# Substitutions in a nanobody against a pyrroline-5-carboxylate reductase domain protein

The target is the pyrroline-5-carboxylate reductase catalytic N-terminal domain-containing protein from Actinomycetes.

Target sequence: MTTLGLIGSGHIGSQLARVAAASGYDVILSNSRGPESLHGLVHEIGERATAGTTQDAATADLVVVTIPLAAVPDLPADLLDGRVVIDTTNYYPQRDGDIAELDTEELTTSQFVQRHFAGAHVVKAFNHIYARDITADASPAGSPGRRALIVASDDAQAKARVAAFIDSIGFEPYDMGDLADSWRIQRDTPAYGPRLTTEQLTEKLAAAKRYRDM

Starting nanobody, numbered sequentially along the chain: QVQLQESGGGLVQPGGSLRLSCAASGFTLSDSEMSWVRQAPGEGREWVSDIMRREGYTFYADSVKGRFTIARDNVKNTLYLLMDSLKSDDTAVYYCARRLYGGLDDSDDAFDHWGQGTQVTVSS

Computed backbone of the complex, before any changes:
Amino acid sequence: MTTLGLIGSGHIGSQLARVAAASGYDVILSNSRGPESLHGLVHEIGERATAGTTQDAATADLVVVTIPLAAVPDLPADLLDGRVVIDTTNYYPQRDGDIAELDTEELTTSQFVQRHFAGAHVVKAFNHIYARDITADASPAGSPGRRALIVASDDAQAKARVAAFIDSIGFEPYDMGDLADSWRIQRDTPAYGPRLTTEQLTEKLAAAKRYRDM
Amino acid sequence: QVQLQESGGGLVQPGGSLRLSCAASGFTLSDSEMSWVRQAPGEGREWVSDIMRREGYTFYADSVKGRFTIARDNVKNTLYLLMDSLKSDDTAVYYCARRLYGGLDDSDDAFDHWGQGTQVTVSS
């Protein structure tokens, strides 16, 4: 049975836990305060959710990183070795402080995350959807106007697994390429936030500009 | 100092229209993600609409799609909510709010400044 581990329980993480549990995934919730802080959320989600430590969540088949980007380097670099990791993070200098390689655009946010978790298989996903829309916009495969969500990764097998997860929870998976390509879905780009079909997403990604060109 | 001031609320019949304004000072409106949020009596806050900074992509709650339009005037530094086909369920205090850093999270911490609100009452 496929398990989903969440490292972080803010609004994105909570919504992913809700939709994954409703879709039949067993979910391990964690945050920095420990499992006792999560009893209310576990009770709300129901029998498929459990509270655990960060180490417990790291044992899952798919591991979601949904903490502020600035907190990622505080996690042990080998924590997620061998895991398929869903990177939901975005870079907000007002929150995260200045990160030189991201400011110069030498790295995308997901390349920064992949570099820290060098032994993991990082997949960018869920960084361009409002937390409220994760439950609100889910619809069955074949639904007219089904919302498309991107995957990006340097690892083809990990990317395929996350694409299957996206489809199973109610969204149309869209392969946008490698982690280096994911700058097209960063904050302030045309595809960051709006509900888009596959065709609309293609147009919006093509219209994206680098921050230096904005 | 950042300030947001809503105006344009009032009493309107079902099916009617209103235009809300939010005058911004202390910052350039087009450099921020801005929201309209409403609160009906005895209820929690309900997000209504967003406009992204710069190119100004817009988003709407399902309850208002097709009836409400968010817009901004960069010359006047003013945000608008154009409300058409108003229903009794739209009765609320409407706030404009500035998002702290453009996150896609609707928590209270996502907003760093709020206006004082303007009342919209749709009589049935």

All structures and binding effects described here are computed, not measured.

## Design 1: R to N at position 54, Y to F at 57, D to Y at 106

Checked in silico, these substitutions look like a downgrade from the starting binder and are dropped. Originally, binder R54 rests against target M214, Y57 against target P190, and D106 forms a salt bridge with target R132. The variant cannot be placed reliably. Losing that charge pair is a plausible cost, but the three effects cannot be separated.

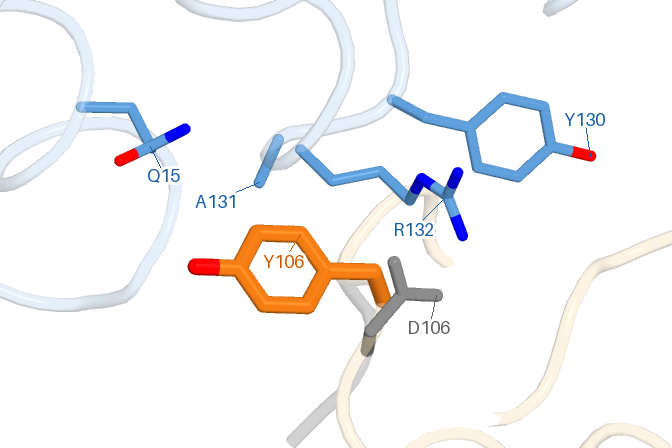
D to Y at position 106 (old side chain gray, new orange), with target Q15, Y130, A131 and R132 in blue. Here and below, any dashes link polar atoms that lie close in one sampled model; the text goes by what most predictions agree on, which may be fewer bonds.

## Design 2: E to T at position 55

This variant is predicted to bind far more tightly than the start and becomes the best design so far. In CDR2, E55 only grazes target P190, while T55 lightly touches target D188, T189 and P190. A shorter, neutral side chain may sit more comfortably near the acidic D188.

Nearby, binder Y57 gains hydrogen bonds to target K204 and the P190 backbone, plus contact with P194, so the benefit may be partly indirect. Binder D50 loses its contacts with target Y130, and binder L104 no longer packs against target G193.

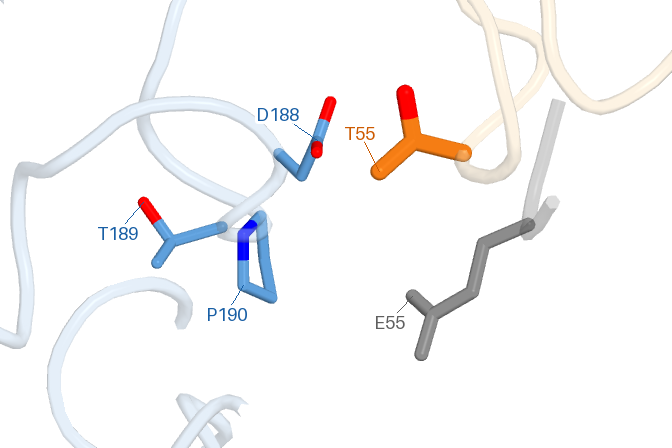
E to T at position 55, with target D188, T189 and P190.

## Design 3: E to A at position 33, G to Y at 103

Relative to the best design so far, this variant is predicted to bind worse and is not kept. Alanine removes the hydrogen bond from CDR1 residue E33 to target Y130, although binder D50 regains one. In CDR3, Y103 lies against target Y92 and R95, where glycine only skims the surface. The added packing apparently fails to cover the cost of the pair.

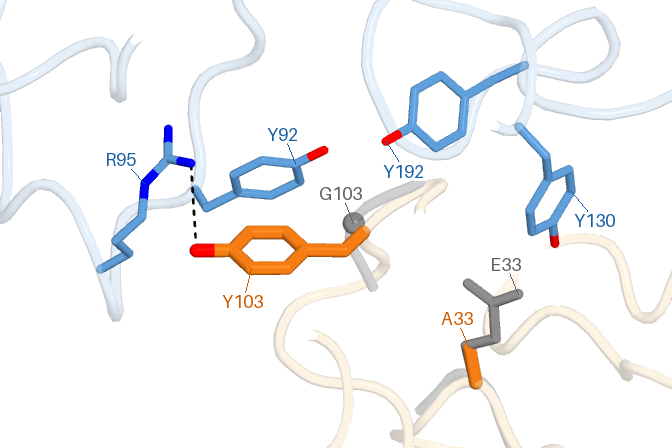
G to Y at position 103 and E to A at 33, with target Y92, R95, Y130 and Y192.

## Design 4: G to Y at position 103

With this substitution alone, predicted binding moves sharply downward. Binder G103 lightly touches target Y92, Y130 and Y192, whereas the variant has no dependable binding geometry. In this sequence context, the loop may need glycine's small size or backbone freedom.

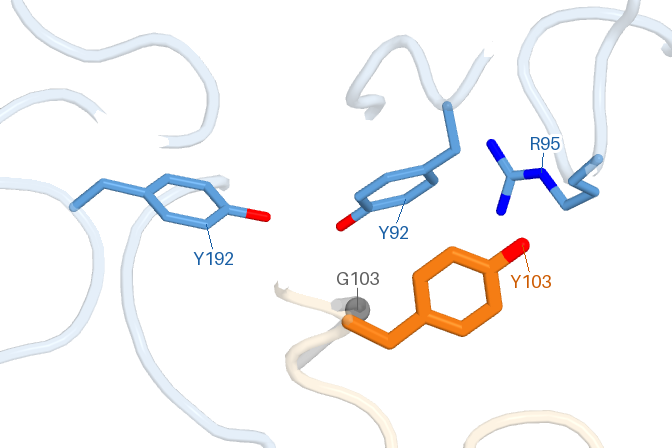
G to Y at position 103, with target Y92, R95 and Y192.

## Design 5: L to Q at position 100, G to M at 103, L to I at 104

In this variant, the binder's modelled hold is much weaker. Beforehand, the L100 backbone hydrogen-bonds to target Q94. Binder L104 nestles among target H128, I129, Y130 and Y192, with a backbone-to-backbone hydrogen bond to A131. The new contacts are uncertain. Branching near the backbone at 104 or bulk at 103 could distort this snug arrangement.

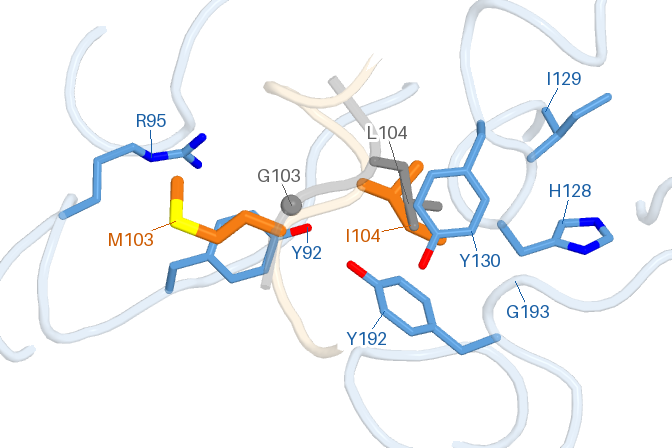
L to I at position 104 and G to M at 103, with target Y92, H128, I129, Y130 and Y192.

## Design 6: Y to K at position 57, L to I at 100, D to E at 105

By computation, this set looks like a large downgrade, and no credible complex emerges. Lysine cannot reproduce the ring packing of binder Y57 against target P190 and P194, and it might repel target K204. The milder substitutions may also matter, since binder L100 and D105 contact target Q94 and H11, respectively.

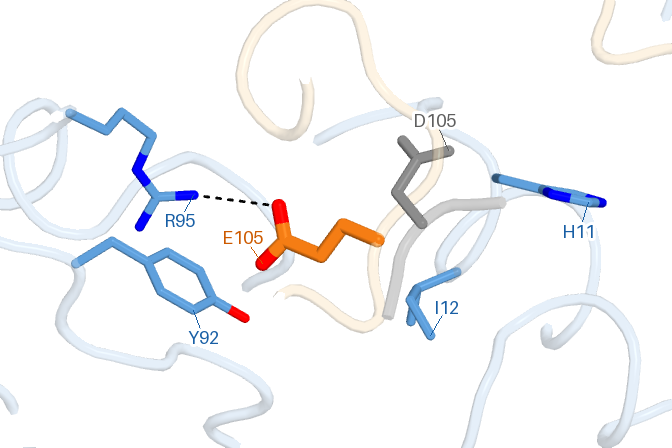
D to E at position 105, with target H11, I12, Y92 and R95.

## Design 7: M to V at position 52, L to M at 104

This binder is expected to be far looser than the best design so far. Binder M52 lies against target Y192 and G193, and binder L104 also meets Y192. The variant's placement is unresolved. Valine may be too short to replace M52, although neither substitution is tested alone.

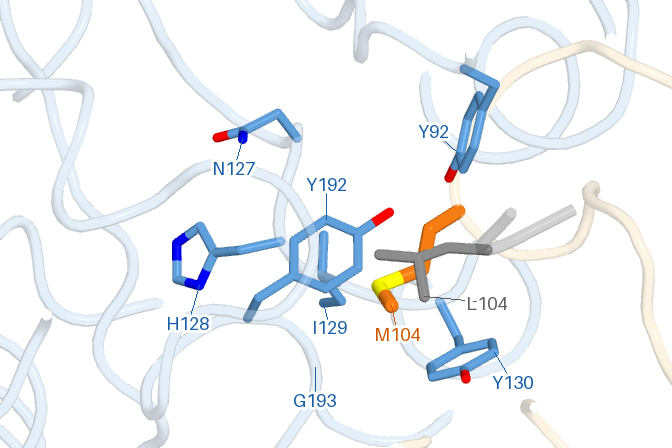
L to M at position 104, with target H128, I129, Y130, Y192 and G193.

## Design 8: Y to S at position 101, D to M at 106

Against the best design so far, this variant is predicted to bind much worse. Binder Y101 covers target Y92, Q94 and R95, while D106 holds target R132 through a salt bridge and a hydrogen bond to its backbone. No trustworthy arrangement is found for the variant. Removing the aromatic ring, the negative charge or both could explain the decline.

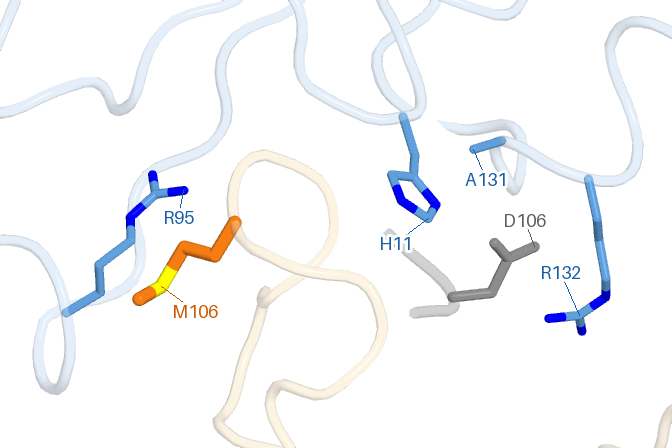
D to M at position 106, laid onto the earlier design's pose, with target H11, R95, A131 and R132.

## Design 9: G to D at position 102, D to E at 108

Predicted binding shows essentially no shift, so design 2 remains the best design so far. Binder D102 keeps glycine's backbone hydrogen bond to target Y192 but brings a negative charge near target D188. Position 108 makes no lasting contact with either side chain. The preserved backbone interaction may explain the tolerance.

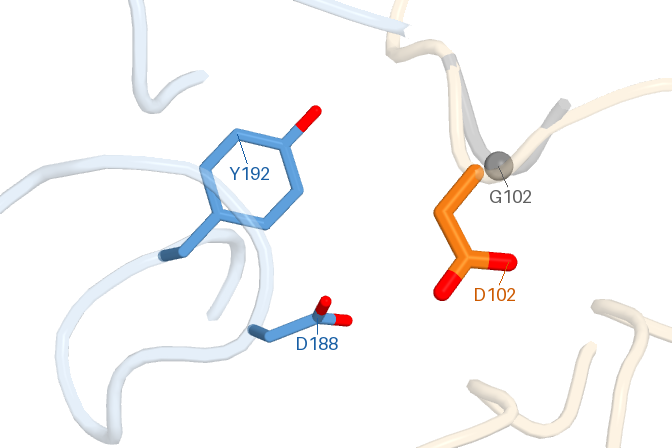
G to D at position 102, with target D188 and Y192.

## Design 10: L to M at position 104, D to T at 112

Here the binder's hold is predicted to be stronger, and both substitutions carry forward alongside T55. Binder M104 retains all of leucine's partners and also reaches target G193, suggesting that a flexible, unbranched side chain suits this site. Binder D105 gains contact with target G10, while the hydrogen bonds from Y57 to target K204 and from G102 to target Y192 disappear.

Position 112 has no stable target contact before or after, but could act indirectly. Methionine also appears in design 7, so it does not guarantee a gain.

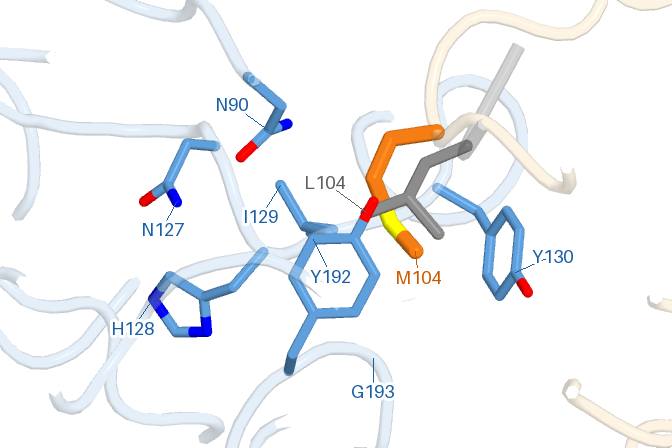
L to M at position 104, with target H128, I129, Y130, Y192 and G193.

## Design 11: R to N at position 54, Y to D at 57

Evaluated in silico, this pair looks like a major downgrade from design 10. Binder R54 brushes target D188, and Y57 lies over target P190 and P194, hydrogen-bonding to the P190 backbone. The variant cannot be positioned with confidence. Losing the ring and making CDR2 more negative near D188 are both plausible penalties.

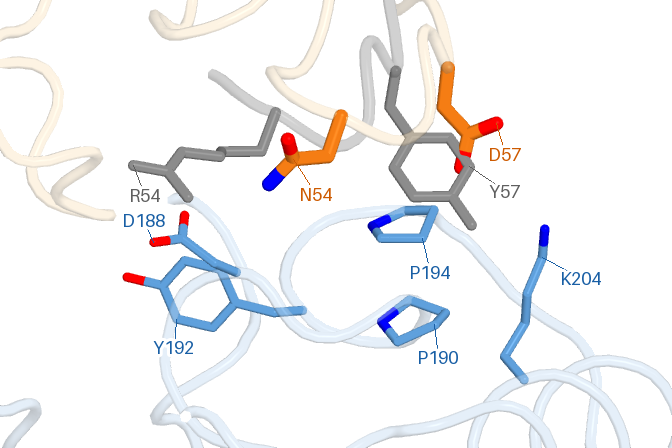
Y to D at position 57 and R to N at 54, with target D188, P190, P194 and K204.

## Design 12: G to Y at position 103, D to E at 109, T to D at 112

The resulting binder is expected to be much looser than the best design so far, and its contacts are undetermined. Of the replaced residues, only G103 meets the target, lightly, at Y92 and Y130. The result echoes design 4, although restoring D112 or lengthening residue 109 may contribute.

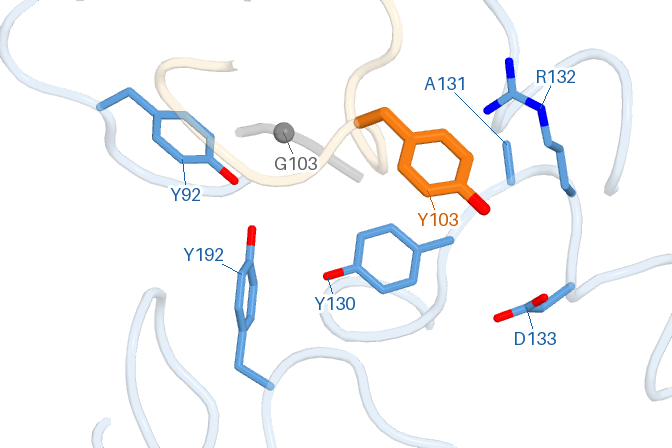
G to Y at position 103, with target Y92, Y130, R132 and Y192.

## Design 13: S to G at position 107

Compared with the best design so far, this variant is predicted to bind far worse. Binder S107 grazes target G10 and H11, and glycine keeps only a slight touch on H11. Binder D105 loses its packing against target G10 and I12, although Y57 and G102 recover their hydrogen bonds to target K204 and Y192. Serine may help shape the loop that presents D105, a role the more flexible glycine would fill poorly.

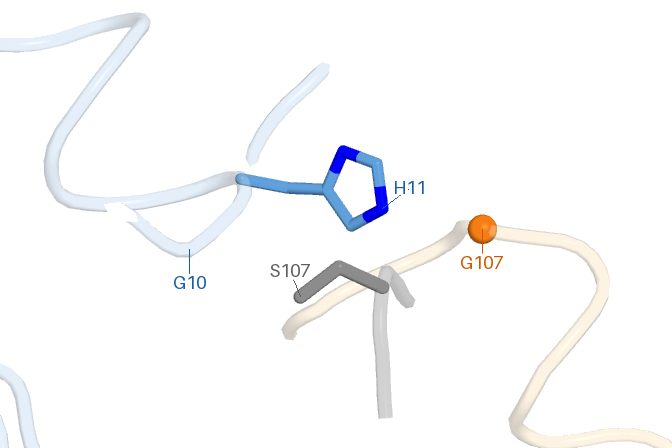
S to G at position 107, with target G10 and H11.

## Design 14: R to K at position 53, L to F at 100, D to A at 106

Expected binding falls steeply, leaving design 10 in place. In that design, binder R53 forms a salt bridge with target D188, L100 skims target Q94, and D106 hydrogen-bonds to target H11. The variant yields no reliable complex. Lysine keeps the charge but changes its geometry, phenylalanine adds bulk, and alanine removes a polar side chain; any could be responsible.

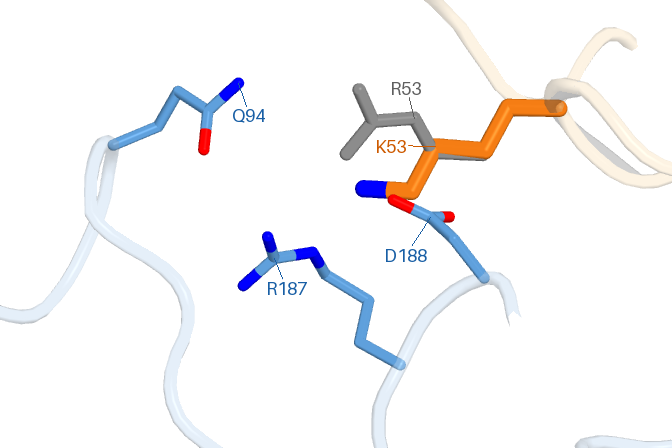
R to K at position 53, laid onto the earlier design's pose, with target Q94, R187 and D188.

## Design 15: E to A at position 33, G to D at 102, G to Y at 103

In this variant, the computed hold on the target is stronger, and all three substitutions are kept. Binder A33 gives up the hydrogen bond to target Y130. Where the two glycines make only glancing contacts, the D102 backbone hydrogen-bonds to target Y92 and Y192, and Y103 leans on target Y92. Binder R54 gains a salt bridge with target D188, Y57 gains packing and a hydrogen bond with target K204, and Y101 loses contact with target R95.

Each substitution appears earlier in a design that brings no gain. D102 may favor a loop shape that accommodates Y103, but A33 and the inherited M104 and T112 could also matter.

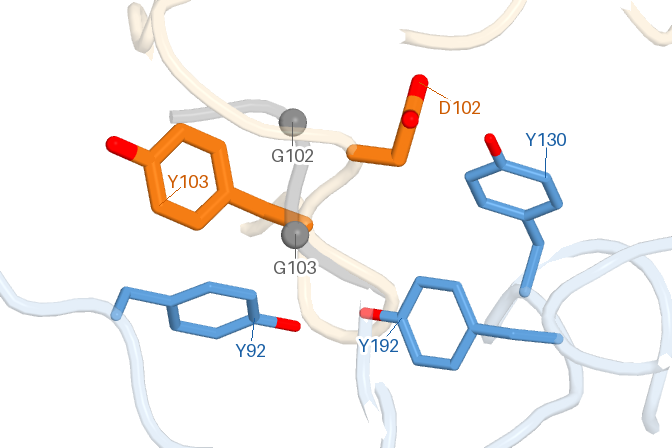
G to D at position 102 and G to Y at 103, with target Y92, Y130 and Y192.

## The final design and what the target favors

Design 15 is the best overall and is predicted to bind far better than the start, with a confidently modelled interface. It carries A33, T55, D102, Y103, M104 and T112.

Final sequence: QVQLQESGGGLVQPGGSLRLSCAASGFTLSDSAMSWVRQAPGEGREWVSDIMRRTGYTFYADSVKGRFTIARDNVKNTLYLLMDSLKSDDTAVYYCARRLYDYMDDSDDAFTHWGQGTQVTVSS

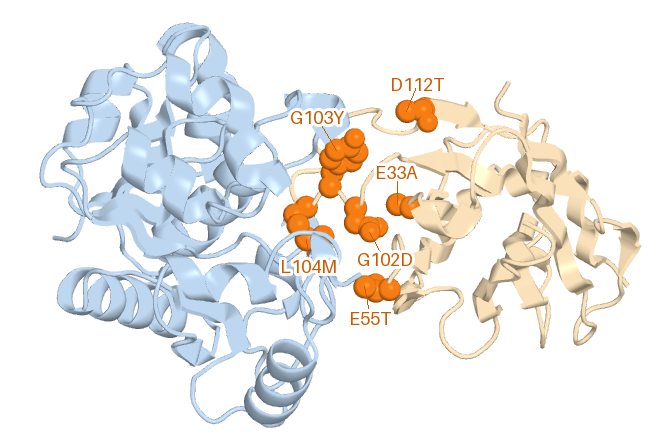
The whole final complex, with the target pale blue, the binder pale orange and side chains that differ from the start as orange spheres.

In CDR2, the predictions favor arginines at 53 and 54 facing target D188, with threonine rather than glutamate at 55. Tyrosine at 57 supplies a ring for target P190 and P194 and a hydrogen bond to K204. Hydrophobic M52 and F59 cover the target surface around G193, and acidic D50 pairs with target R132.

In CDR3, they favor aromatic residues at 101 and 103 against target Y92, though Y103 succeeds only alongside A33 and D102. Position 104 suits a long hydrophobic side chain among target H128, I129, Y130 and Y192. Small polar residues at 105 to 107 engage the region around target H11.

The predictions argue against glycine at 107 and against introducing Y103 alone. They also disfavor replacing binder M52, R53, R54, Y57, L100, Y101, D105 or D106, although that evidence comes only from combined substitutions.